Variants of a minibinder for bacterial ribosomal protein bL21

The target is bL21, a protein of the large subunit of the bacterial ribosome: MIAVIRTGGKQYKVAEGDKIKVEKLALEAGSTLKLETLFVGDEKSVEVGMPVLEKAAVEAKILSHGRHDKVKGIKHKPKKRYLVRFGHRQPFTELEITKISA

The starting design is a helical minibinder of 87 residues: EELDREMSLEEARRIFKEEVRRLLKEMPVEEEIREHAEMFAETVEEALEKMARKGRKRIPRRMLNKLMLAQKLILEDALETIERRRQ

Predicted starting complex, target first:
Amino acid sequence: MIAVIRTGGKQYKVAEGDKIKVEKLALEAGSTLKLETLFVGDEKSVEVGMPVLEKAAVEAKILSHGRHDKVKGIKHKPKKRYLVRFGHRQPFTELEITKISA
Amino acid sequence: EELDREMSLEEARRIFKEEVRRLLKEMPVEEEIREHAEMFAETVEEALEKMARKGRKRIPRRMLNKLMLAQKLILEDALETIERRRQ
Repeated sequence: MIAVIRTGGKQYKVAEGDKIKVEKLALEAGSTLKLETLFVGDEKSVEVGMPVLEKAAVEAKILSHGRHDKVKGIKHKPKKRYLVRFGHRQPFTELEITKISA
Repeated sequence: EELDREMSLEEARRIFKEEVRRLLKEMPVEEEIREHAEMFAETVEEALEKMARKGRKRIPRRMLNKLMLAQKLILEDALETIERRRQ
């Protein structure tokens, strides 16, 4: 069973047991949450949100919080050069998808 | 009655790909929108391949229609999110 969820303004394709890194959430590691779900499907059936499925249950557990590896690059905005700013490591939350039900 | 008609997986794949192309012509051409379209199109392709490996040869038109609707809504949600960030 596969679902498409939305969090932090981004969409993710997930299956049970998947681990994904999403935009940082203000929840403690070990917490569980339900994710907004746009689509759930398997080989027999498909359910689509309008835009969100209200009865779908994509449950996840917060595994940890962290920061991505440094993204160092030439900025695409030539007017601003902040070397210190371009060394930022984007924060993330790692989730484990524990249950997908529809 | 038309919604109960079954079609081959190959025909369904073709129709879905045509719908994705149609949707992208009607939307602002942005890399993030293309990424969302590709993500879901790959999801559909993987599902159809799994069905074929299990010996499924046909799907109902209603299932194809739901997949095409899902693609549209996923892209519309992505576009709304992008527009909201720009405010």

The site is a set of target strands and their adjoining loops. Target V4, F39, V46 and V48 offer a hydrophobic surface, with polar R6, Q11, K13 and E43 around it, and the binder covers it with helices 2 and 3. All structures and effects on binding described here are computed, and none is measured. Each round starts from the best design so far and is compared with it.

Round 1. D77T replaces a helix 3 aspartate that forms a salt bridge with target R6 and a hydrogen bond with target Q11. The model suggests that this leaves affinity lower than before. T77 cannot be placed with confidence, but a neutral side chain cannot form the salt bridge, which probably accounts for the loss. D77 stays.

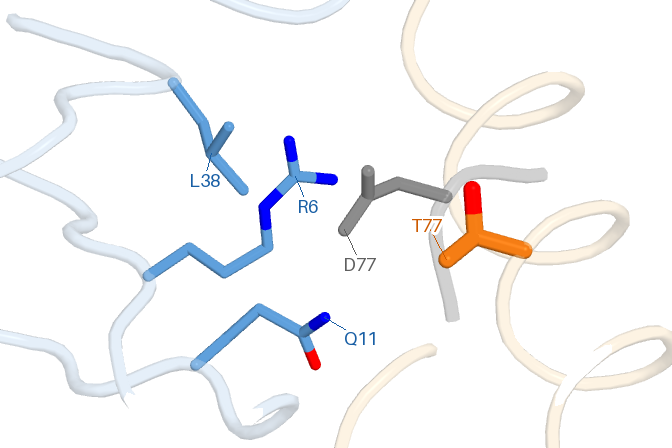
D77T beside target R6, Q11 and L38, with the old side chain in gray, the new one in orange and target residues in blue. Throughout, dashed lines are the polar contacts of just the one model drawn; only those that persist from model to model count as bonds in the text.

Round 2. R56E reverses the charge of a binder loop residue that hydrogen-bonds to the backbone of target E43. The predicted interface is plausibly about as stable as before. E56 finds no lasting partner, and binder M39 and M51 lose contacts too, so the loop's hydrogen bond seems dispensable. The starting design remains the best so far.

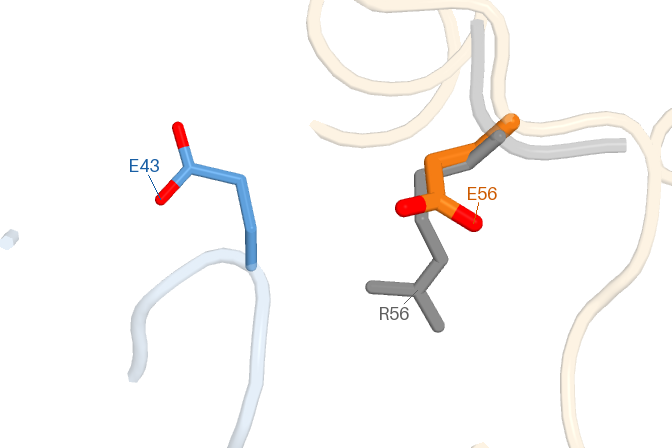
R56E shown with target E43.

Round 3. K50R changes a helix 2 lysine that only grazes target E43. The predicted effect on binding is a large improvement. R50 lies against target I2, while binder R56 moves its hydrogen bond from the backbone of target E43 to that of K44. The charge is unchanged, so arginine's longer reach and broad, flat tip may help by covering hydrophobic surface in this design. K50R is carried forward.

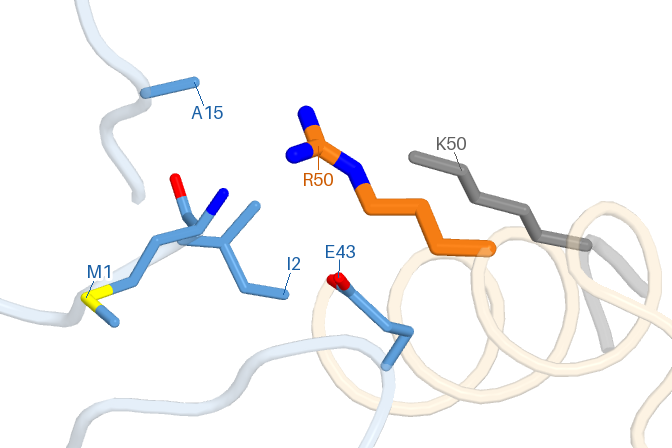
K50R among target M1, I2, A15 and E43.

Round 4. T43I replaces a helix 2 threonine that now touches target I2, K13 and F39. Probably, this leaves the binder holding the modelled target less tightly. I43 keeps target I2 and K13 but misses F39, and binder E46 and R50 both leave target I2. In these surroundings the larger side chain seems to unsettle its neighbours. The replacement is not kept.

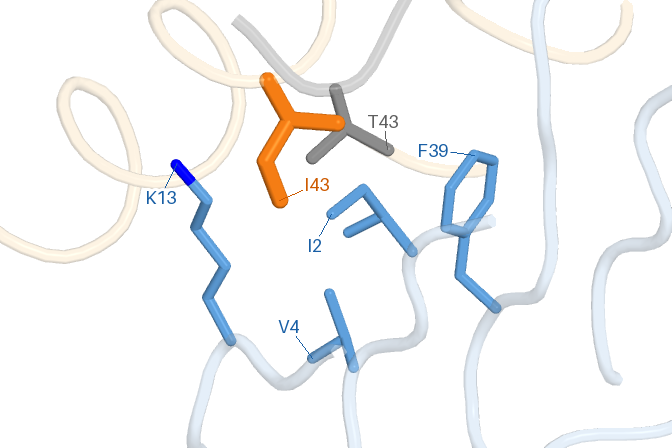
T43I facing target I2, V4, K13 and F39.

Round 5. I74V shortens a helix 3 residue that rests on target V4 and shares a backbone hydrogen bond with target Q11. The model suggests that affinity falls. V74 only brushes target Q11 and L38, and binder R50 loses target I2. Valine is just one carbon smaller, but that length appears necessary to reach target V4. I74 stays.

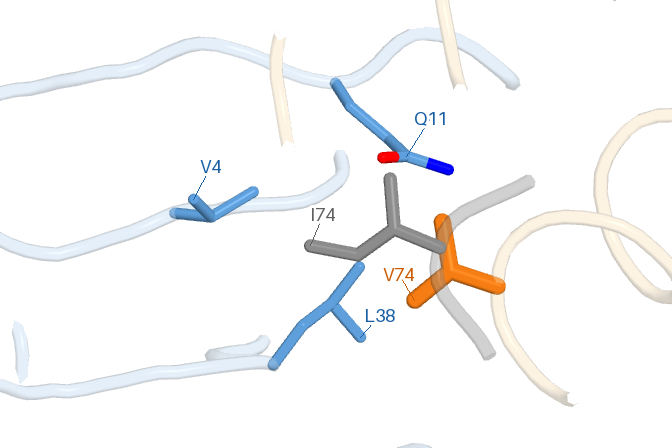
I74V near target V4, Q11 and L38.

Round 6. E46W/A70W alters both contacting helices. Binder E46 touches target I2 and forms a salt bridge with K13, while binder A70 sits against target F39 and V48. The predicted interface is plausibly far less stable. W46 meets target I2 and G41 without the salt bridge; W70 adds target V4 and L38, hydrogen-bonding to the latter's backbone. The whole binder shifts, and its M39 and F40 leave target V4. Bulk or lost charge could be responsible, and the pair is dropped.

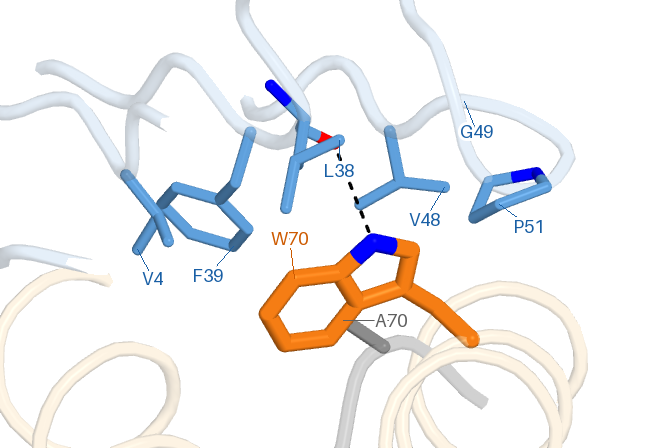
A70W with target V4, L38, F39, V48, G49 and P51.

Round 7. K66S trims a helix 3 lysine that lies along target V46. Judged against the best design so far, the computed effect on binding is a large reduction. S66 scarcely reaches target V48, and binder R50 slips off target I2. The likely lesson is that lysine's long hydrocarbon stem can serve as a hydrophobic contact, which serine cannot supply. K66 stays.

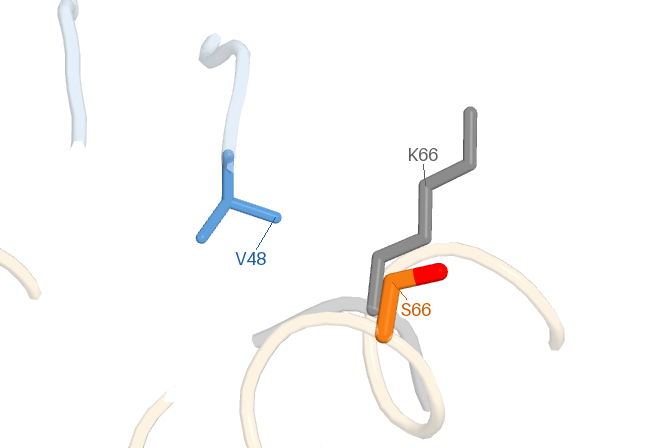
K66S near target V48, with the old binder laid onto the new pose.

Round 8. A47I enlarges a helix 2 alanine that has only slight contact with target I2. By the prediction, this probably leaves the binder gripping the target far more tightly. I47 reaches target F39 and G41, although binder T43 gives up target I2 and K13. Isoleucine seems to fill space beside the aromatic ring that alanine leaves empty. A47I joins K50R in the best design so far.

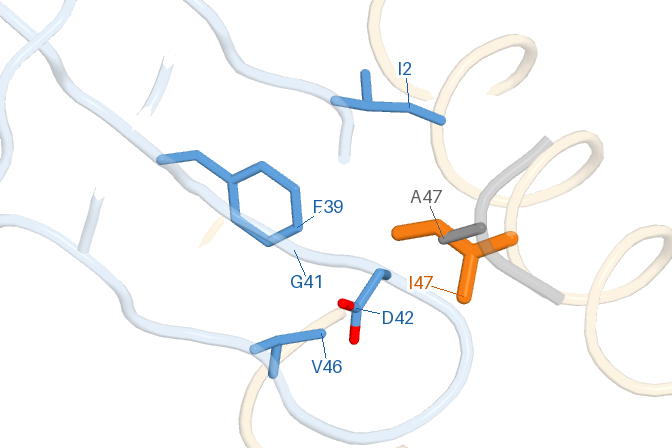
A47I among target I2, F39, G41, D42 and V46.

Round 9. E1G/T43I changes the binder's first residue, which has no stable target contact, and its T43, which now touches only target F39. The model suggests that affinity is higher than before. G1 also lacks a steady partner, whereas I43 spans target I2, K13 and F39. The contrast with round 4 may mean that neighbouring I47 lets I43 seat differently, though a contribution from E1G cannot be excluded. Both replacements are carried forward.

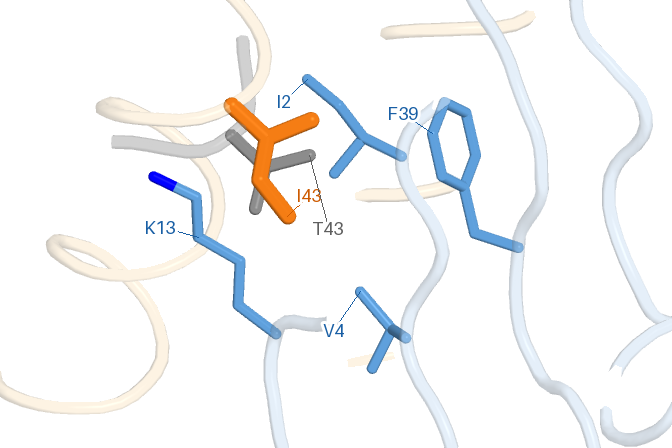
T43I with target I2, V4, K13 and F39 around it.

Round 10. H36V replaces a helix 2 histidine that leans on target Q11. The modelled interface is plausibly about as stable as before. V36 hardly meets that glutamine, and binder I74 loses its backbone hydrogen bond to it, suggesting that neither contact contributes much. With no gain, H36 stays.

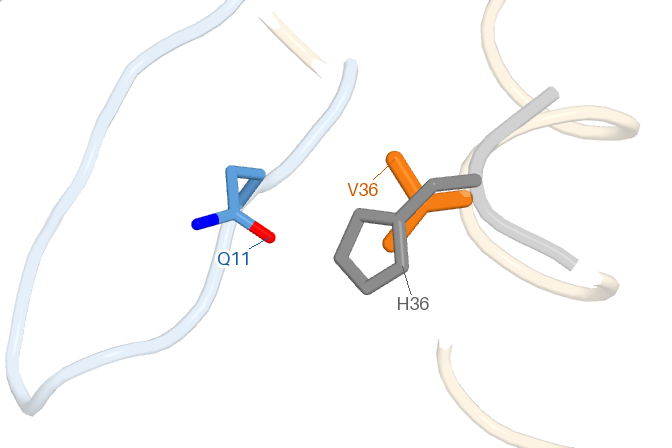
H36V next to target Q11.

Round 11. I43Y/K66T replaces the binder isoleucine covering target I2, K13 and F39, and the lysine lying on target V46. The predicted effect on binding is a large reduction. Y43 retains those partners and hydrogen-bonds to the backbones of target G41 and D42, and T66 touches target V46 and V48. However, binder I47 loses target F39 and D42. Tyrosine may crowd it out, but round 7 suggests that shortening K66 could also be costly. Neither replacement is kept.

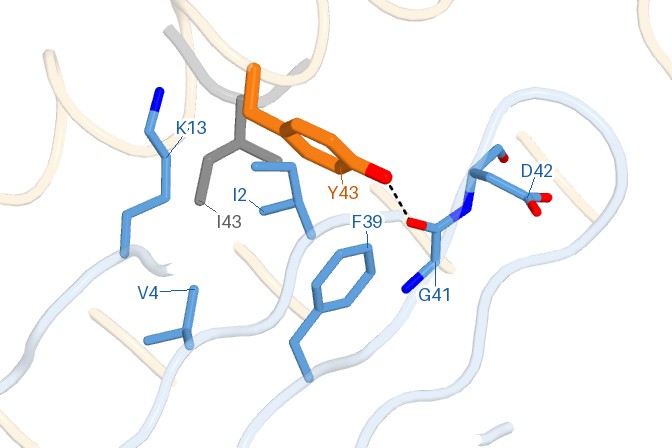
I43Y among target I2, V4, K13, F39, G41 and D42.

Round 12. R50K restores lysine where the binder's arginine now touches target I2 and E43. Probably, the modelled binder holds the target about as tightly. K50 leaves target I2 but forms a salt bridge with E43. That bridge may compensate, or arginine may matter less than in round 3 now that I43 and I47 are present. The best design so far keeps R50.

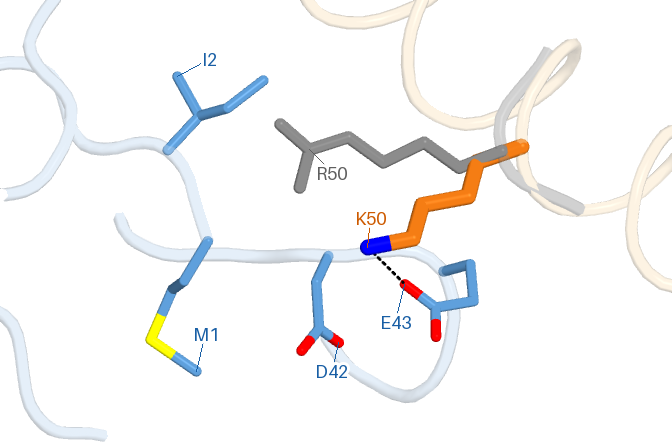
R50K beside target M1, I2, D42 and E43.

Round 13. I47Y puts an aromatic ring where the binder's isoleucine meets target F39 and D42. The model suggests that affinity is far lower than before. Y47 spreads across target F39, G41, D42 and E43, with hydrogen bonds to the target backbone. Meanwhile binder I43 loses target F39, and binder E46 loses target I2 and its salt bridge with K13. Tyrosine appears too large, making its contacts at its neighbours' expense. I47 stays.

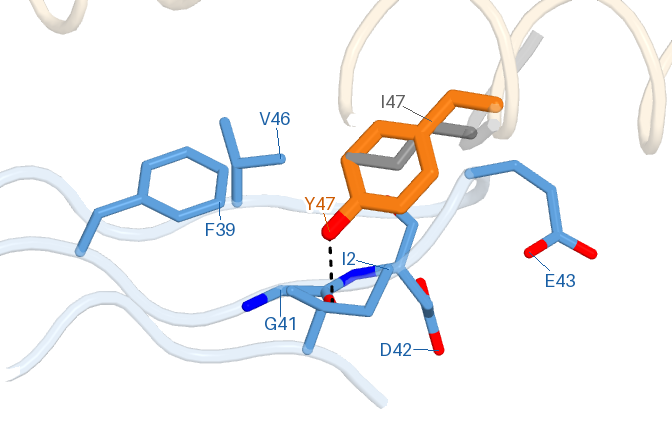
I47Y with target I2, F39, G41, D42, E43 and V46.

Round 14. T81S removes a methyl group from a helix 3 threonine that touches target G9. The predicted interface is plausibly about as stable as it was. S81 only skims the glycine, so this contact at the edge of the site probably adds little. The replacement is not carried forward.

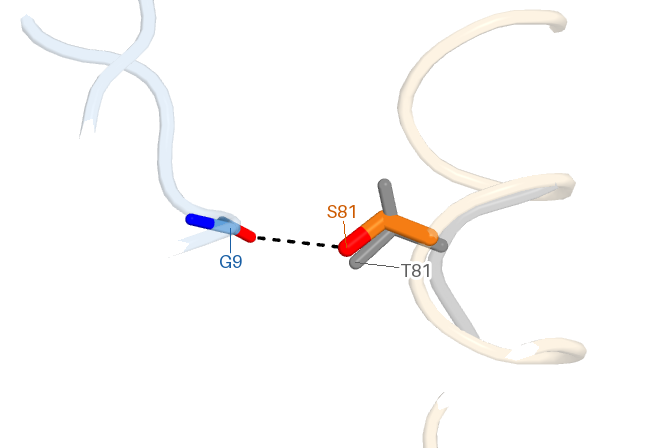
T81S opposite target G9.

Round 15. L73S replaces a helix 3 leucine resting against target M50. The computed effect on binding is roughly neutral. S73 instead hydrogen-bonds to the backbone of target G49. The polar contact may offset the lost hydrophobic one, or this target loop may simply ask little of the position. L73 stays.

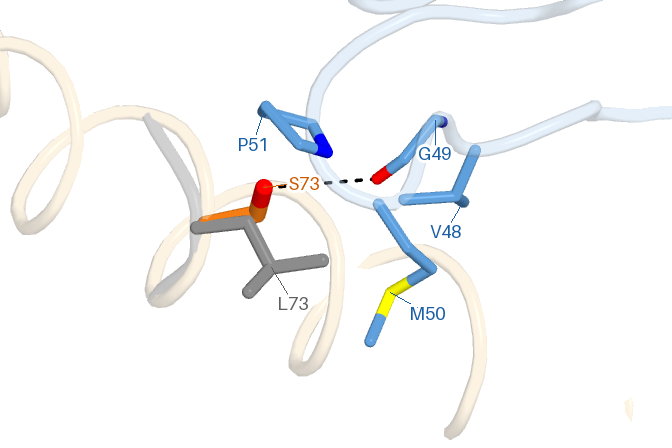
L73S alongside target V48, G49, M50 and P51.

Round 16. F40I/I43D changes two helix 2 residues that contact target F39, with I43 also covering target I2 and K13. Probably, the pair leaves the modelled binder attached far less tightly. I40 merely grazes target Q11, D43 keeps only target K13, and binder H36 and M39 lose their contacts. Losing the aromatic ring and placing a charge against hydrophobic surface could each hurt, and this round cannot separate them. Both are discarded.

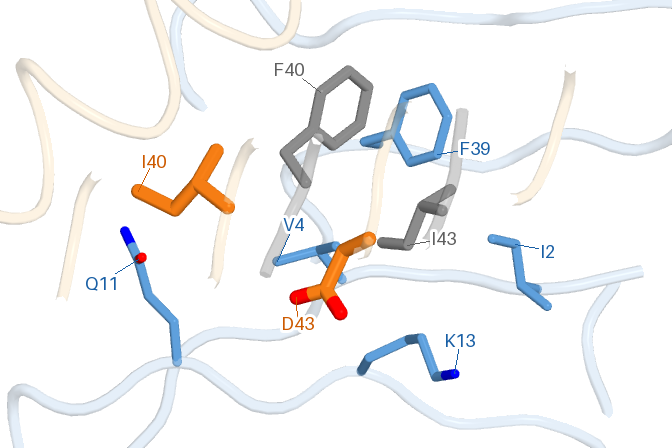
F40I/I43D facing target I2, V4, Q11, K13 and F39.

Round 17. A70K lengthens the binder alanine that sits against target F39 and V48. The model suggests that affinity stays about where it was. K70 keeps both partners, adds target L38, and hydrogen-bonds to the backbones of target L38, G49 and P51. Binder I74 loses target V4 and L38, so gains and losses may cancel. A long, flexible side chain seems tolerable here, but A70 stays.

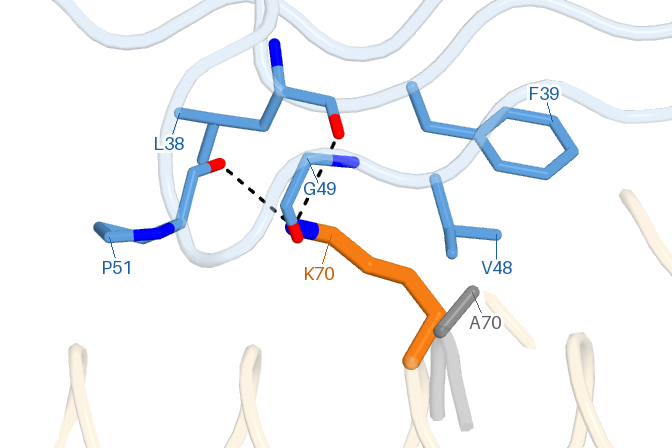
A70K among target L38, F39, V48, G49 and P51.

Round 18. M63H/A70L replaces a helix 3 methionine touching target S45 and V46, and the alanine on target F39 and V48. The predicted interface is plausibly far less stable. Both new residues keep the same partners, yet across the interface binder H36, M39 and F40 lose target Q11, V4 and F39, respectively. The local contacts do not explain the result or show which replacement is responsible. Neither is kept.

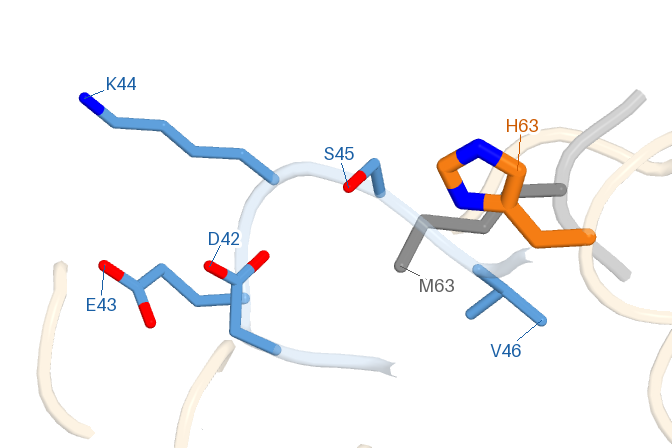
M63H beside target D42, E43, K44, S45 and V46.

The best design overall comes from round 9, carries E1G/T43I/A47I/K50R, and is predicted to bind far better than the starting design: GELDREMSLEEARRIFKEEVRRLLKEMPVEEEIREHAEMFAEIVEEILERMARKGRKRIPRRMLNKLMLAQKLILEDALETIERRRQ

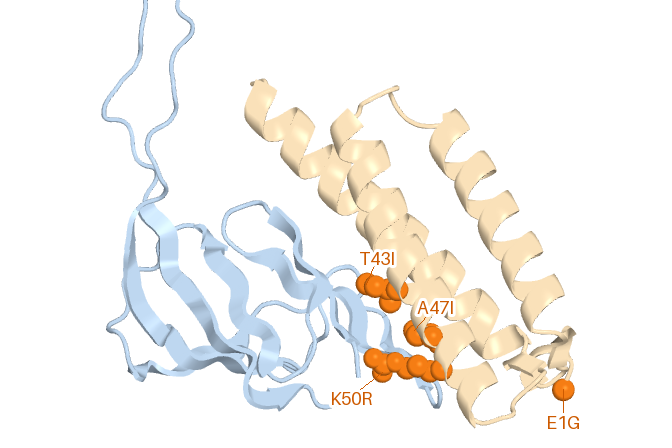
The whole final complex, with the target in pale blue, the binder in pale orange and the side chains that differ from the start as orange spheres.

The predictions favor a binder that surrounds target F39 and nearby I2 and V4 with closely fitted hydrophobic side chains. On helix 2, that means isoleucine at 47, with F40 retained beside isoleucine at 43, which is favored only in the design that also has I47 and G1. Arginine at 50 helps greatly before those changes, while lysine does about as well after them. On helix 3, the predictions favor the long stem of K66 against target V46, the full length of I74 against target V4, and the negative charge of D77 opposite target R6. Alanine suffices at binder position 70, and positions 36, 56, 73 and 81 tolerate the replacements tried.

The changes to avoid, by these predictions, are shortening binder K66 or I74, removing the charge at 77, and placing tyrosine at 47. Tyrosine or aspartate at 43, isoleucine at 40, tryptophan at 46, histidine at 63, and tryptophan or leucine at 70 are suspect, although each is seen only in a pair. On this surface, a side chain's new contacts are best judged together with what its neighbours lose.